# Shaping a nanobody against a putative L-PSP endoribonuclease

The surface this nanobody covers is mostly helical, with a loop along one edge. It belongs to a putative bacterial endoribonuclease of the L-PSP family, and it mixes acidic side chains with arginines and a small aromatic patch.

Target sequence: MSLRQVITIENAAVGPYSPGVQVGDTLYISGQIPLDFDTGSLVTGPIADQAAQALDNIGRVLSRAGFAWGDLVKCTILLTDINDFAAVNEVYARYVQQPYPARAAYAVAALPKGAGIEIEAIAIRDAAAPSA

Starting nanobody (VHH) sequence: QLQLVESGGGLVQAGGSLRLSCTASGSTFEAGWFRQGPGKEREFVASIFLSGRNKYYADSVKGRFTISRDNAKNTLYLQMNSLKSEDTAVYYCAADNVGPGKDYFKHWGKGTRVTVSS

A model of the two together, with the target as the first chain:
Amino acid sequence: MSLRQVITIENAAVGPYSPGVQVGDTLYISGQIPLDFDTGSLVTGPIADQAAQALDNIGRVLSRAGFAWGDLVKCTILLTDINDFAAVNEVYARYVQQPYPARAAYAVAALPKGAGIEIEAIAIRDAAAPSA
Amino acid sequence: QLQLVESGGGLVQAGGSLRLSCTASGSTFEAGWFRQGPGKEREFVASIFLSGRNKYYADSVKGRFTISRDNAKNTLYLQMNSLKSEDTAVYYCAADNVGPGKDYFKHWGKGTRVTVSS
Repeated sequence: MSLRQVITIENAAVGPYSPGVQVGDTLYISGQIPLDFDTGSLVTGPIADQAAQALDNIGRVLSRAGFAWGDLVKCTILLTDINDFAAVNEVYARYVQQPYPARAAYAVAALPKGAGIEIEAIAIRDAAAPSA
Repeated sequence: QLQLVESGGGLVQAGGSLRLSCTASGSTFEAGWFRQGPGKEREFVASIFLSGRNKYYADSVKGRFTISRDNAKNTLYLQMNSLKSEDTAVYYCAADNVGPGKDYFKHWGKGTRVTVSS
């Protein structure tokens, strides 16, 4: 029987969703727009700043749930402008650790609150553990 | 092993200012400062996330202390203004690089001493 655990972060949810849901060893991380959890405001301006905020938010969910960056197995990057991908990728590389998760990146018509980026992820506990 | 080295402590008069630095041997996700005063438990002072945007402060230091980071130098800063005698403590740099377990700050420096004289 899987034990469902909701991962909560104060002011992180702006609607009927959880920032993260853990079922067994699997953590499902809701799409993170560049929302500043302390102010409730969306980070705007250069896409690199937006990407950094979205990735900080993912890192907070990982940390709260006791998962490592290396536990990420899947990331999906949603953009309103695919030409932003190179800048996003530079920021992404500062956060994500080997072994790198599987990844999709693509453009969408719009994102919540007018965000330029949204990132969702799936982690599995100890996914980066050495096979020995 | 992530190593953290603090500097910038010293003796300062009440009302004065100091700036602490912490150099990390590698990148961190959340980094912050804790302090331990004479005969007291170690307490949280401030923290900052990798983006440099999300910052947290203990109520006792809000408005007086400012945390910042320079990711190119792997360096964390604490600007301490309007210092009070109650700020006298050993200040520890601490970091979380998001690894196994739920311990928030897994890596600690050896500390730098701040003494605020009246």

Residues are numbered sequentially along each chain, with no antibody numbering scheme. All structures and outcomes here come from computer predictions of the interface, not from measurements.

At the start, the binder's F29 lies against the target's D56, G59, R60, W69 and Y95. A second stretch of the binder, from F49 to Y56, reaches from the target's Y95 across to its loop residues D36 and D38. Each variant adds mutations to the best design so far, and every mutation is in the binder.

Variant 1. What F29W/E30K/F49L does to predicted binding, relative to the starting design, is improve it greatly. W29 keeps the phenylalanine's packing against the target's G59, R60, W69 and Y95, extends to S63 and hydrogen-bonds to D56, as an indole NH can. L49 touches the target's D56 as well as R60, while position 30 has no lasting contact before or after. Elsewhere, binder L50 picks up target R94 and binder N54 bonds to target D38. The binder loses its R53 salt bridge to target D49, its D96 bond to target S63 and its K102 contact with target A65. A better fit along the helix may outweigh those losses, though no single mutation can take the credit. All three are carried forward.

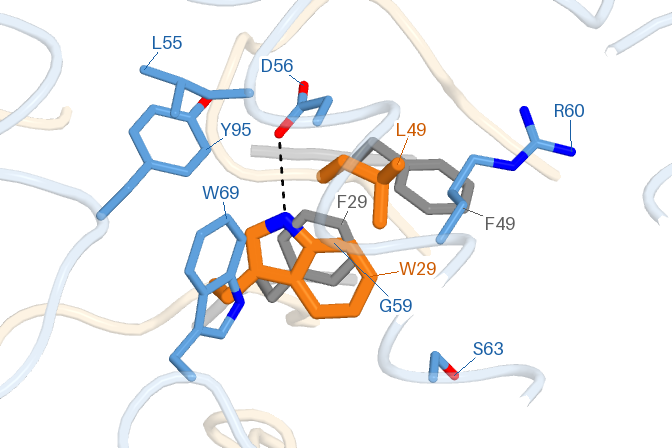
F29W and F49L near target D56, G59, R60, S63, W69 and Y95, with old side chains in gray, new ones in orange and target residues in blue. The close-ups each come from a single predicted structure, whose polar contacts are dashed; the discussion ignores those that don't recur across predictions.

Variant 2. With L50H/R53Q/Y56R in place, the binder is predicted to fall far short of the best design so far. Previously L50 rested on the target's R94 and Y95, R53 on its V43, and Y56 hydrogen-bonded to its D38 and R60. The variant has no reliable placement, so its contacts are unknown. One possible problem is the new arginine's positive charge near the target's R60.

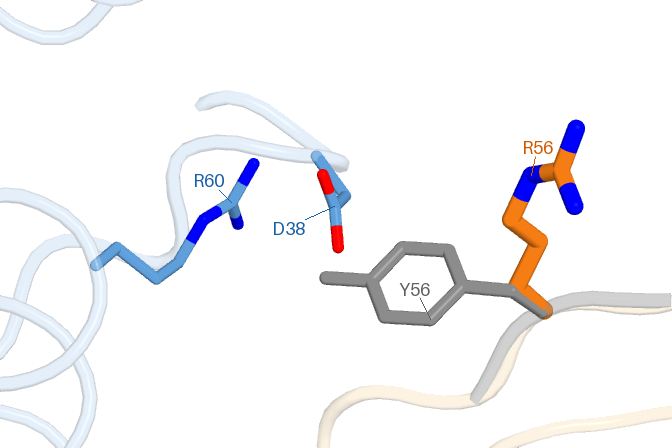
Y56R beside target D38 and R60, with the variant laid onto the earlier design's pose.

Variant 3. For L49V/L50D/G101M, the predicted call is far worse, and the model cannot settle how the proteins meet. G101 had no regular contact, but both leucines did. Valine may be too short to reach the target's D56 and R60, and aspartate puts a charge where a nonpolar side chain lay against its R94 and Y95.

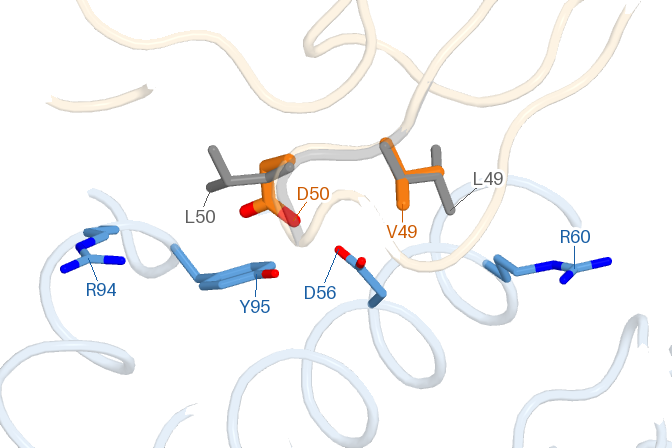
L50D and L49V overlaid on the earlier pose, with target D56, R60, R94 and Y95.

Variant 4. What L49F/L50R/Y104D does to modelled binding is reduce it sharply from the best design so far. No trustworthy pose emerges. Y104 made no steady contact, so suspicion falls on the leucines: phenylalanine changes the fit against the target's D56 and R60, while R50 would bring a like charge up to its R94.

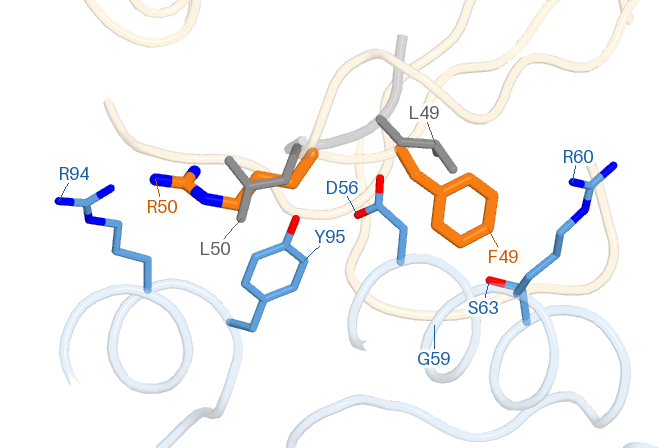
L50R and L49F with target D56, R60, R94 and Y95.

Variant 5. With L49F/L50R/V98P in place, the binder is expected to underperform the best design so far by a wide margin. Its position is again uncertain. Proline replaces a valine that rested on the target's A68, but the pair shared with the previous variant, L49F/L50R, is the simpler explanation for both results.

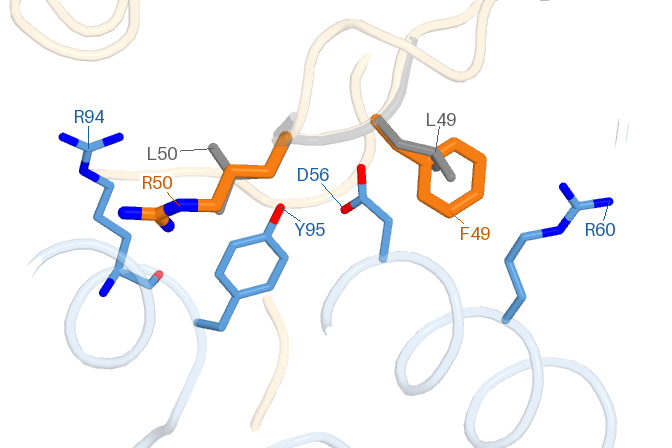
L49F and L50R superimposed on the earlier pose, near target D56, R60, R94 and Y95.

Variant 6. W29F/V98P/P100G gets a computed call of worse. The binder adopts a different pose, in which residue 29 leaves its broad patch for the target's A52 and residue 98 moves from the target's A68 to R94 and Y95. Residue 100 only grazes the target, at G66 before and W69 after. Adding one proline and removing another may reshape the binder's loop enough to favor this arrangement.

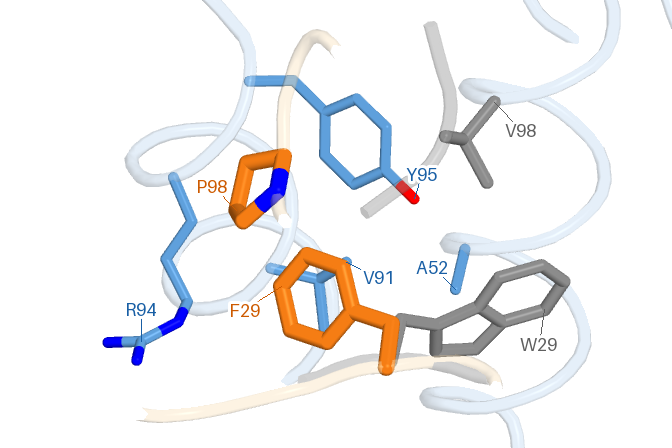
W29F and V98P near target A52, V91, R94 and Y95, with the old binder laid onto the new pose.

Variant 7. What S27R/L49F/L50V does to predicted binding is weaken it greatly, leaving no dependable pose. S27 had just brushed the target's R94, where an arginine could be repelled. Valine keeps position 50 nonpolar but may lack leucine's reach toward the target's R94 and Y95. Neither effect can be separated from that of L49F.

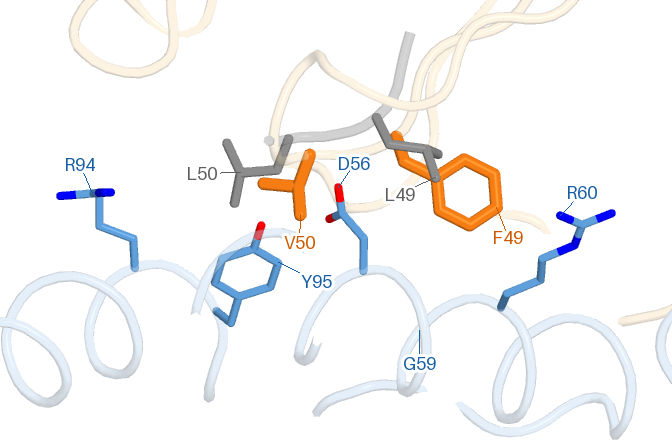
L49F and L50V with target D56, G59, R60, R94 and Y95.

Variant 8. With L49F/R53H/P100A in place, the modelled binder appears to trail the best design so far badly. F49 meets the target's D56 and R60, as leucine did. H53 only skims the target's V43, D49 and Q53, where arginine packed against V43. Residue 100 trades a faint touch on target G66 for faint ones on F67 and A68, and binder K102 gains a backbone hydrogen bond with target S63. Looser packing at 53 may contribute, but these contacts do not explain so large a drop.

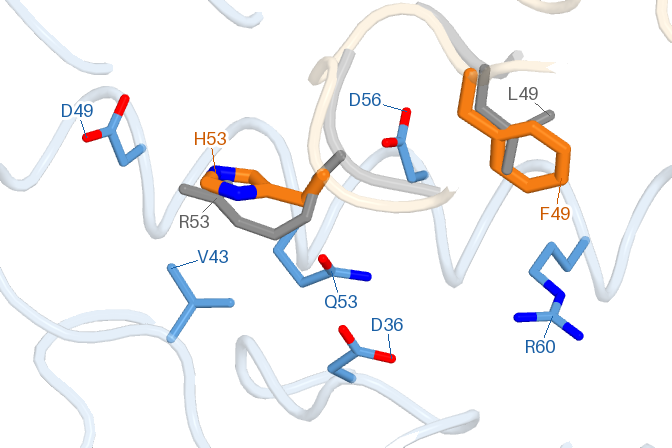
L49F and R53H among target V43, D49, Q53, D56 and R60.

Variant 9. For W29F/V98A/Y104D, the predicted call is essentially no difference. F29 still lies on the target's D56, G59, W69 and Y95, without tryptophan's hydrogen bond or its contacts with R60 and S63. A98 merely brushes the area around target A68, position 104 still lacks a steady partner, and binder N54 loses its bond to target D38. Phenylalanine therefore seems workable at 29, although the other mutations could be masking a cost. These mutations are not kept.

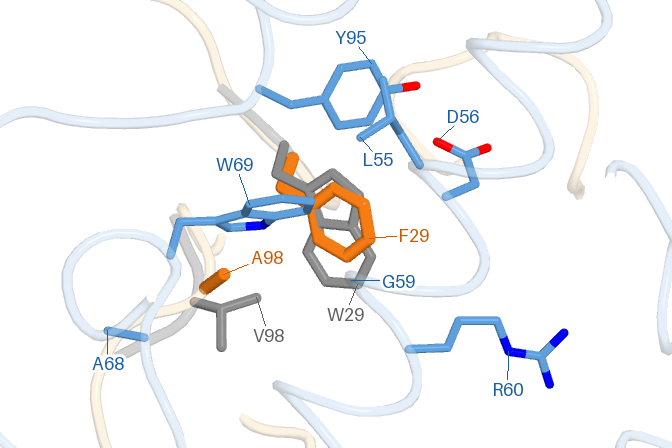
W29F and V98A with target D56, G59, A68, W69 and Y95.

Variant 10. What L50R/Y56K/G99R does to computed binding is cut it severely, and the binder cannot be placed with confidence. Three positive charges arrive: one where leucine met the target's R94 and Y95, one where tyrosine bonded to its D38 and R60, and one where glycine grazed its G66. Lost packing and repulsion from the target's arginines are both plausible causes.

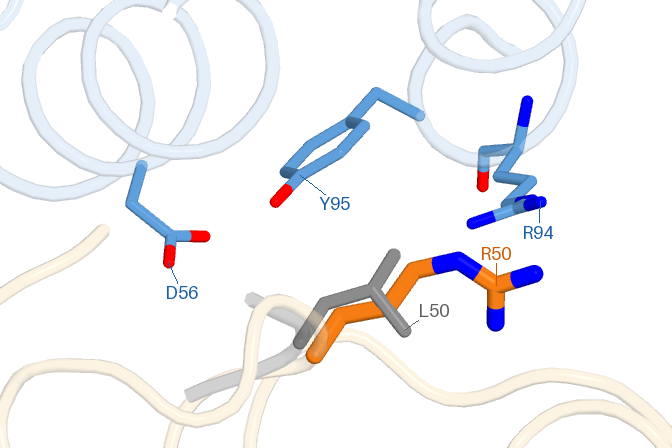
L50R set onto the earlier pose, beside target D56, R94 and Y95.

Variant 11. With L50Y/N54K/Y56W in place, the binder is predicted to do much worse than the best design so far. There is no convincing pose to inspect. N54 had hydrogen-bonded to the target's D36, D38 and Q53. Lysine might seem suited to that acidic loop, but it cannot copy the geometry of a short amide that both donates and accepts bonds. The larger side chains at 50 and 56 may also crowd the interface.

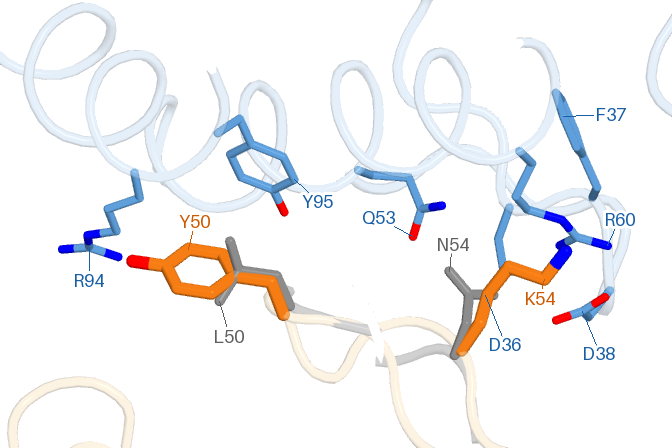
L50Y and N54K overlaid on the earlier pose, with target D36, D38, Q53, R94 and Y95.

Variant 12. L49K/N54H/N97H draws a computed call of far worse, with the binding geometry unresolved. N97 had no stable contact to lose. More likely, lysine sits poorly where leucine packed beside the target's R60, or histidine disrupts the bonds to its D36, D38 and Q53.

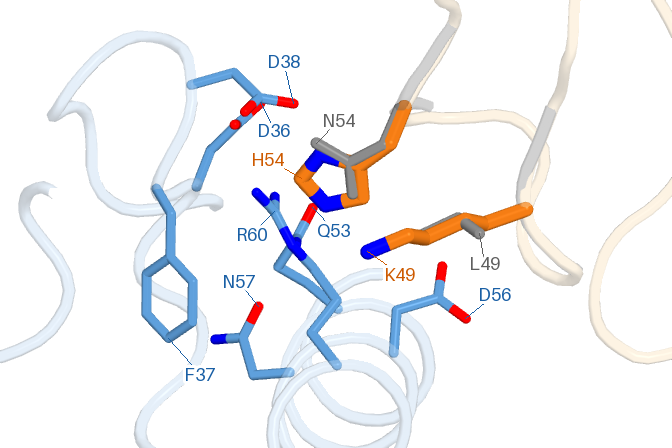
L49K and N54H placed on the earlier pose, near target D36, D38, Q53, D56 and R60.

Variant 13. What S51Y/R53W/Y104F does to expected binding is lower it steeply, and no reliable complex is found. The small S51 had nestled against the target's A52, bonding to D56 through its side chain and making backbone hydrogen bonds with D56 and Y95. Tyrosine probably does not fit there. Tryptophan also adds bulk near the target's V43, whereas Y104 had no regular partner.

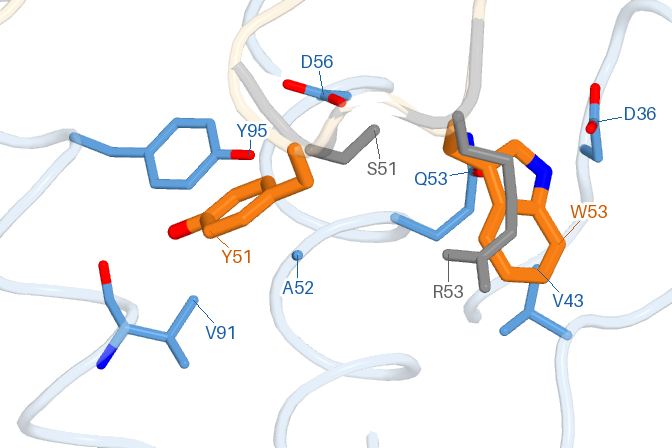
S51Y and R53W superimposed on the earlier pose, with target V43, A52, D56 and Y95.

Variant 14. With L49W/N54T/Y104L in place, predicted binding falls far below that of the best design so far. The pose shifts. W49 adds the target's G59 to its D56 and R60 contacts, while binder W29 loses G59, R60 and S63, suggesting that the two tryptophans compete for space. T54 bonds to target D56 instead of D36, D38 and Q53, and L104 has no steady contact. New links from binder N97, P100 and G101 to target Q97, W69 and F67, respectively, do not compensate.

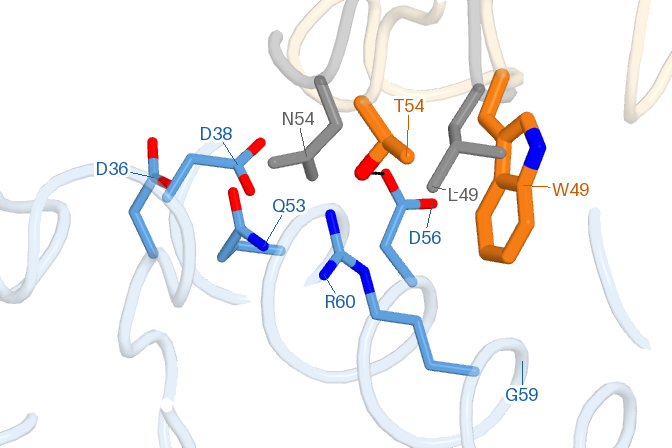
N54T and L49W with target D36, D38, Q53, D56, G59 and R60.

Variant 15. For A31M/K102R/Y104D, the predicted call is better. None of these positions holds a steady target contact before or after, so direct contacts do not explain the gain. The mutations might instead influence the neighboring binder loop: in this design, N97 and G99 hydrogen-bond to the target's S63, and P100 rests on its R64. All three mutations are carried forward.

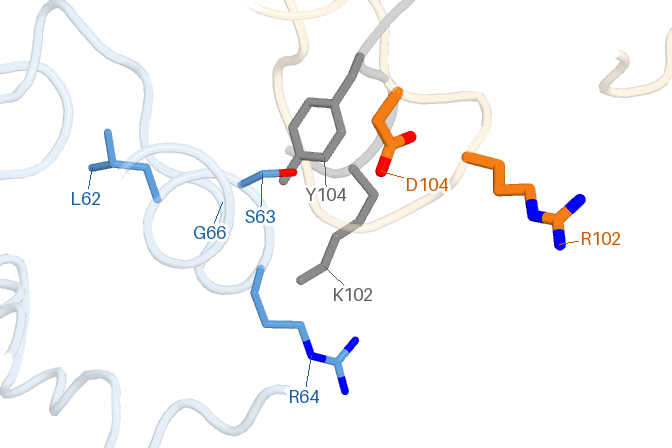
Y104D and K102R with target L62, S63, R64 and G66.

Variant 16. What L49V/S51V/R53H does to modelled binding, relative to this new best, is reduce it drastically. The pose is left in doubt. Valine at 51 lacks the hydroxyl that bonded to the target's D56, and the shorter side chains at 49 and 53 may loosen packing on its D56, R60 and V43.

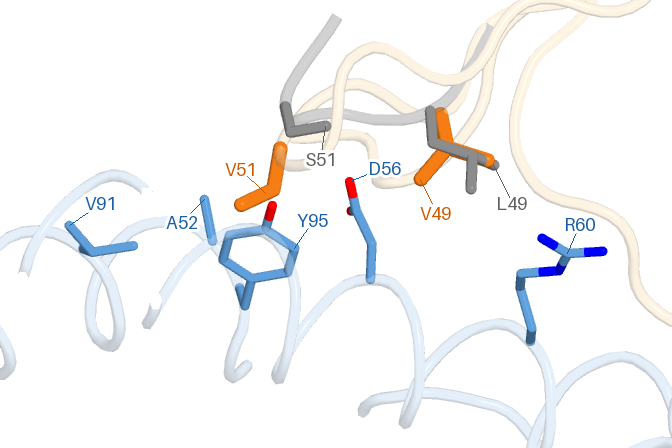
S51V and L49V laid onto the earlier pose, beside target A52, D56, R60 and Y95.

Variant 17. With W29S/N97H/G99F in place, the binder is expected to lag far behind the best design so far. It finds no well-defined position. Serine is too small to cover tryptophan's patch between the target's D56 and W69, and the other two mutations may disturb the hydrogen bonds that N97 and G99 made with its S63.

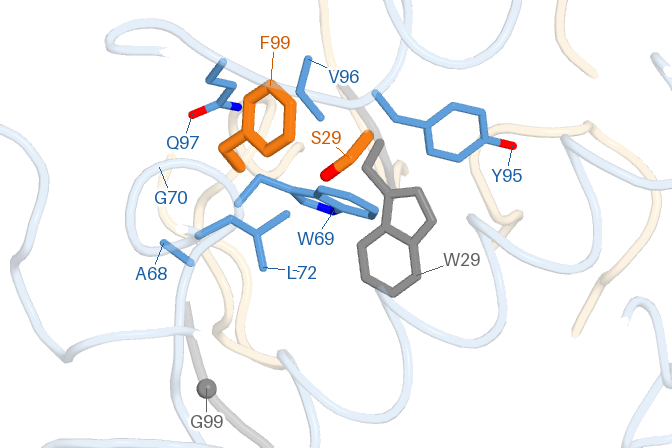
W29S and G99F overlaid on the earlier pose, with target A68, W69, Y95 and Q97.

The best design overall is variant 15, which carries F29W/E30K/A31M/F49L/K102R/Y104D and is predicted to bind far better than the start, with a confidently modelled interface.

Final sequence: QLQLVESGGGLVQAGGSLRLSCTASGSTWKMGWFRQGPGKEREFVASILLSGRNKYYADSVKGRFTISRDNAKNTLYLQMNSLKSEDTAVYYCAADNVGPGRDDFKHWGKGTRVTVSS

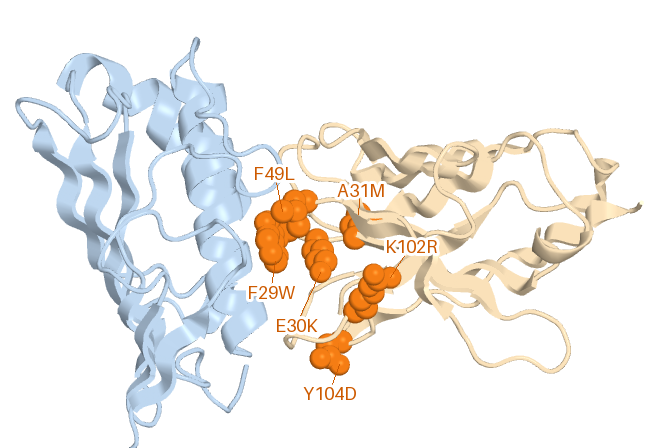
The whole final complex, with the target in pale blue, the binder in pale orange and the side chains that differ from the start as orange spheres.

Because mutations always came in groups, what this target wants at any one position is an inference. The predictions favor an aromatic at binder position 29, tryptophan or possibly phenylalanine, over the target's G59, W69 and Y95. They favor leucine at 49 against the target's D56 and R60, and at 50 against its R94 and Y95. Every variant that replaced L50 lost a dependable pose.

Around that core, the predictions favor a small serine at 51 for target D56, a long arginine at 53 against target V43, asparagine at 54 for target D36, D38 and Q53, and tyrosine at 56 bridging target D38 and R60. Binder residues 97 to 100 add contacts at the target's S63 and R64, and positions without direct contacts can offer room to improve. The changes to avoid, by these predictions, are charges at 49 or 50, positive charges at 54 or 56, extra bulk at 49 or 51, and a small side chain at 29.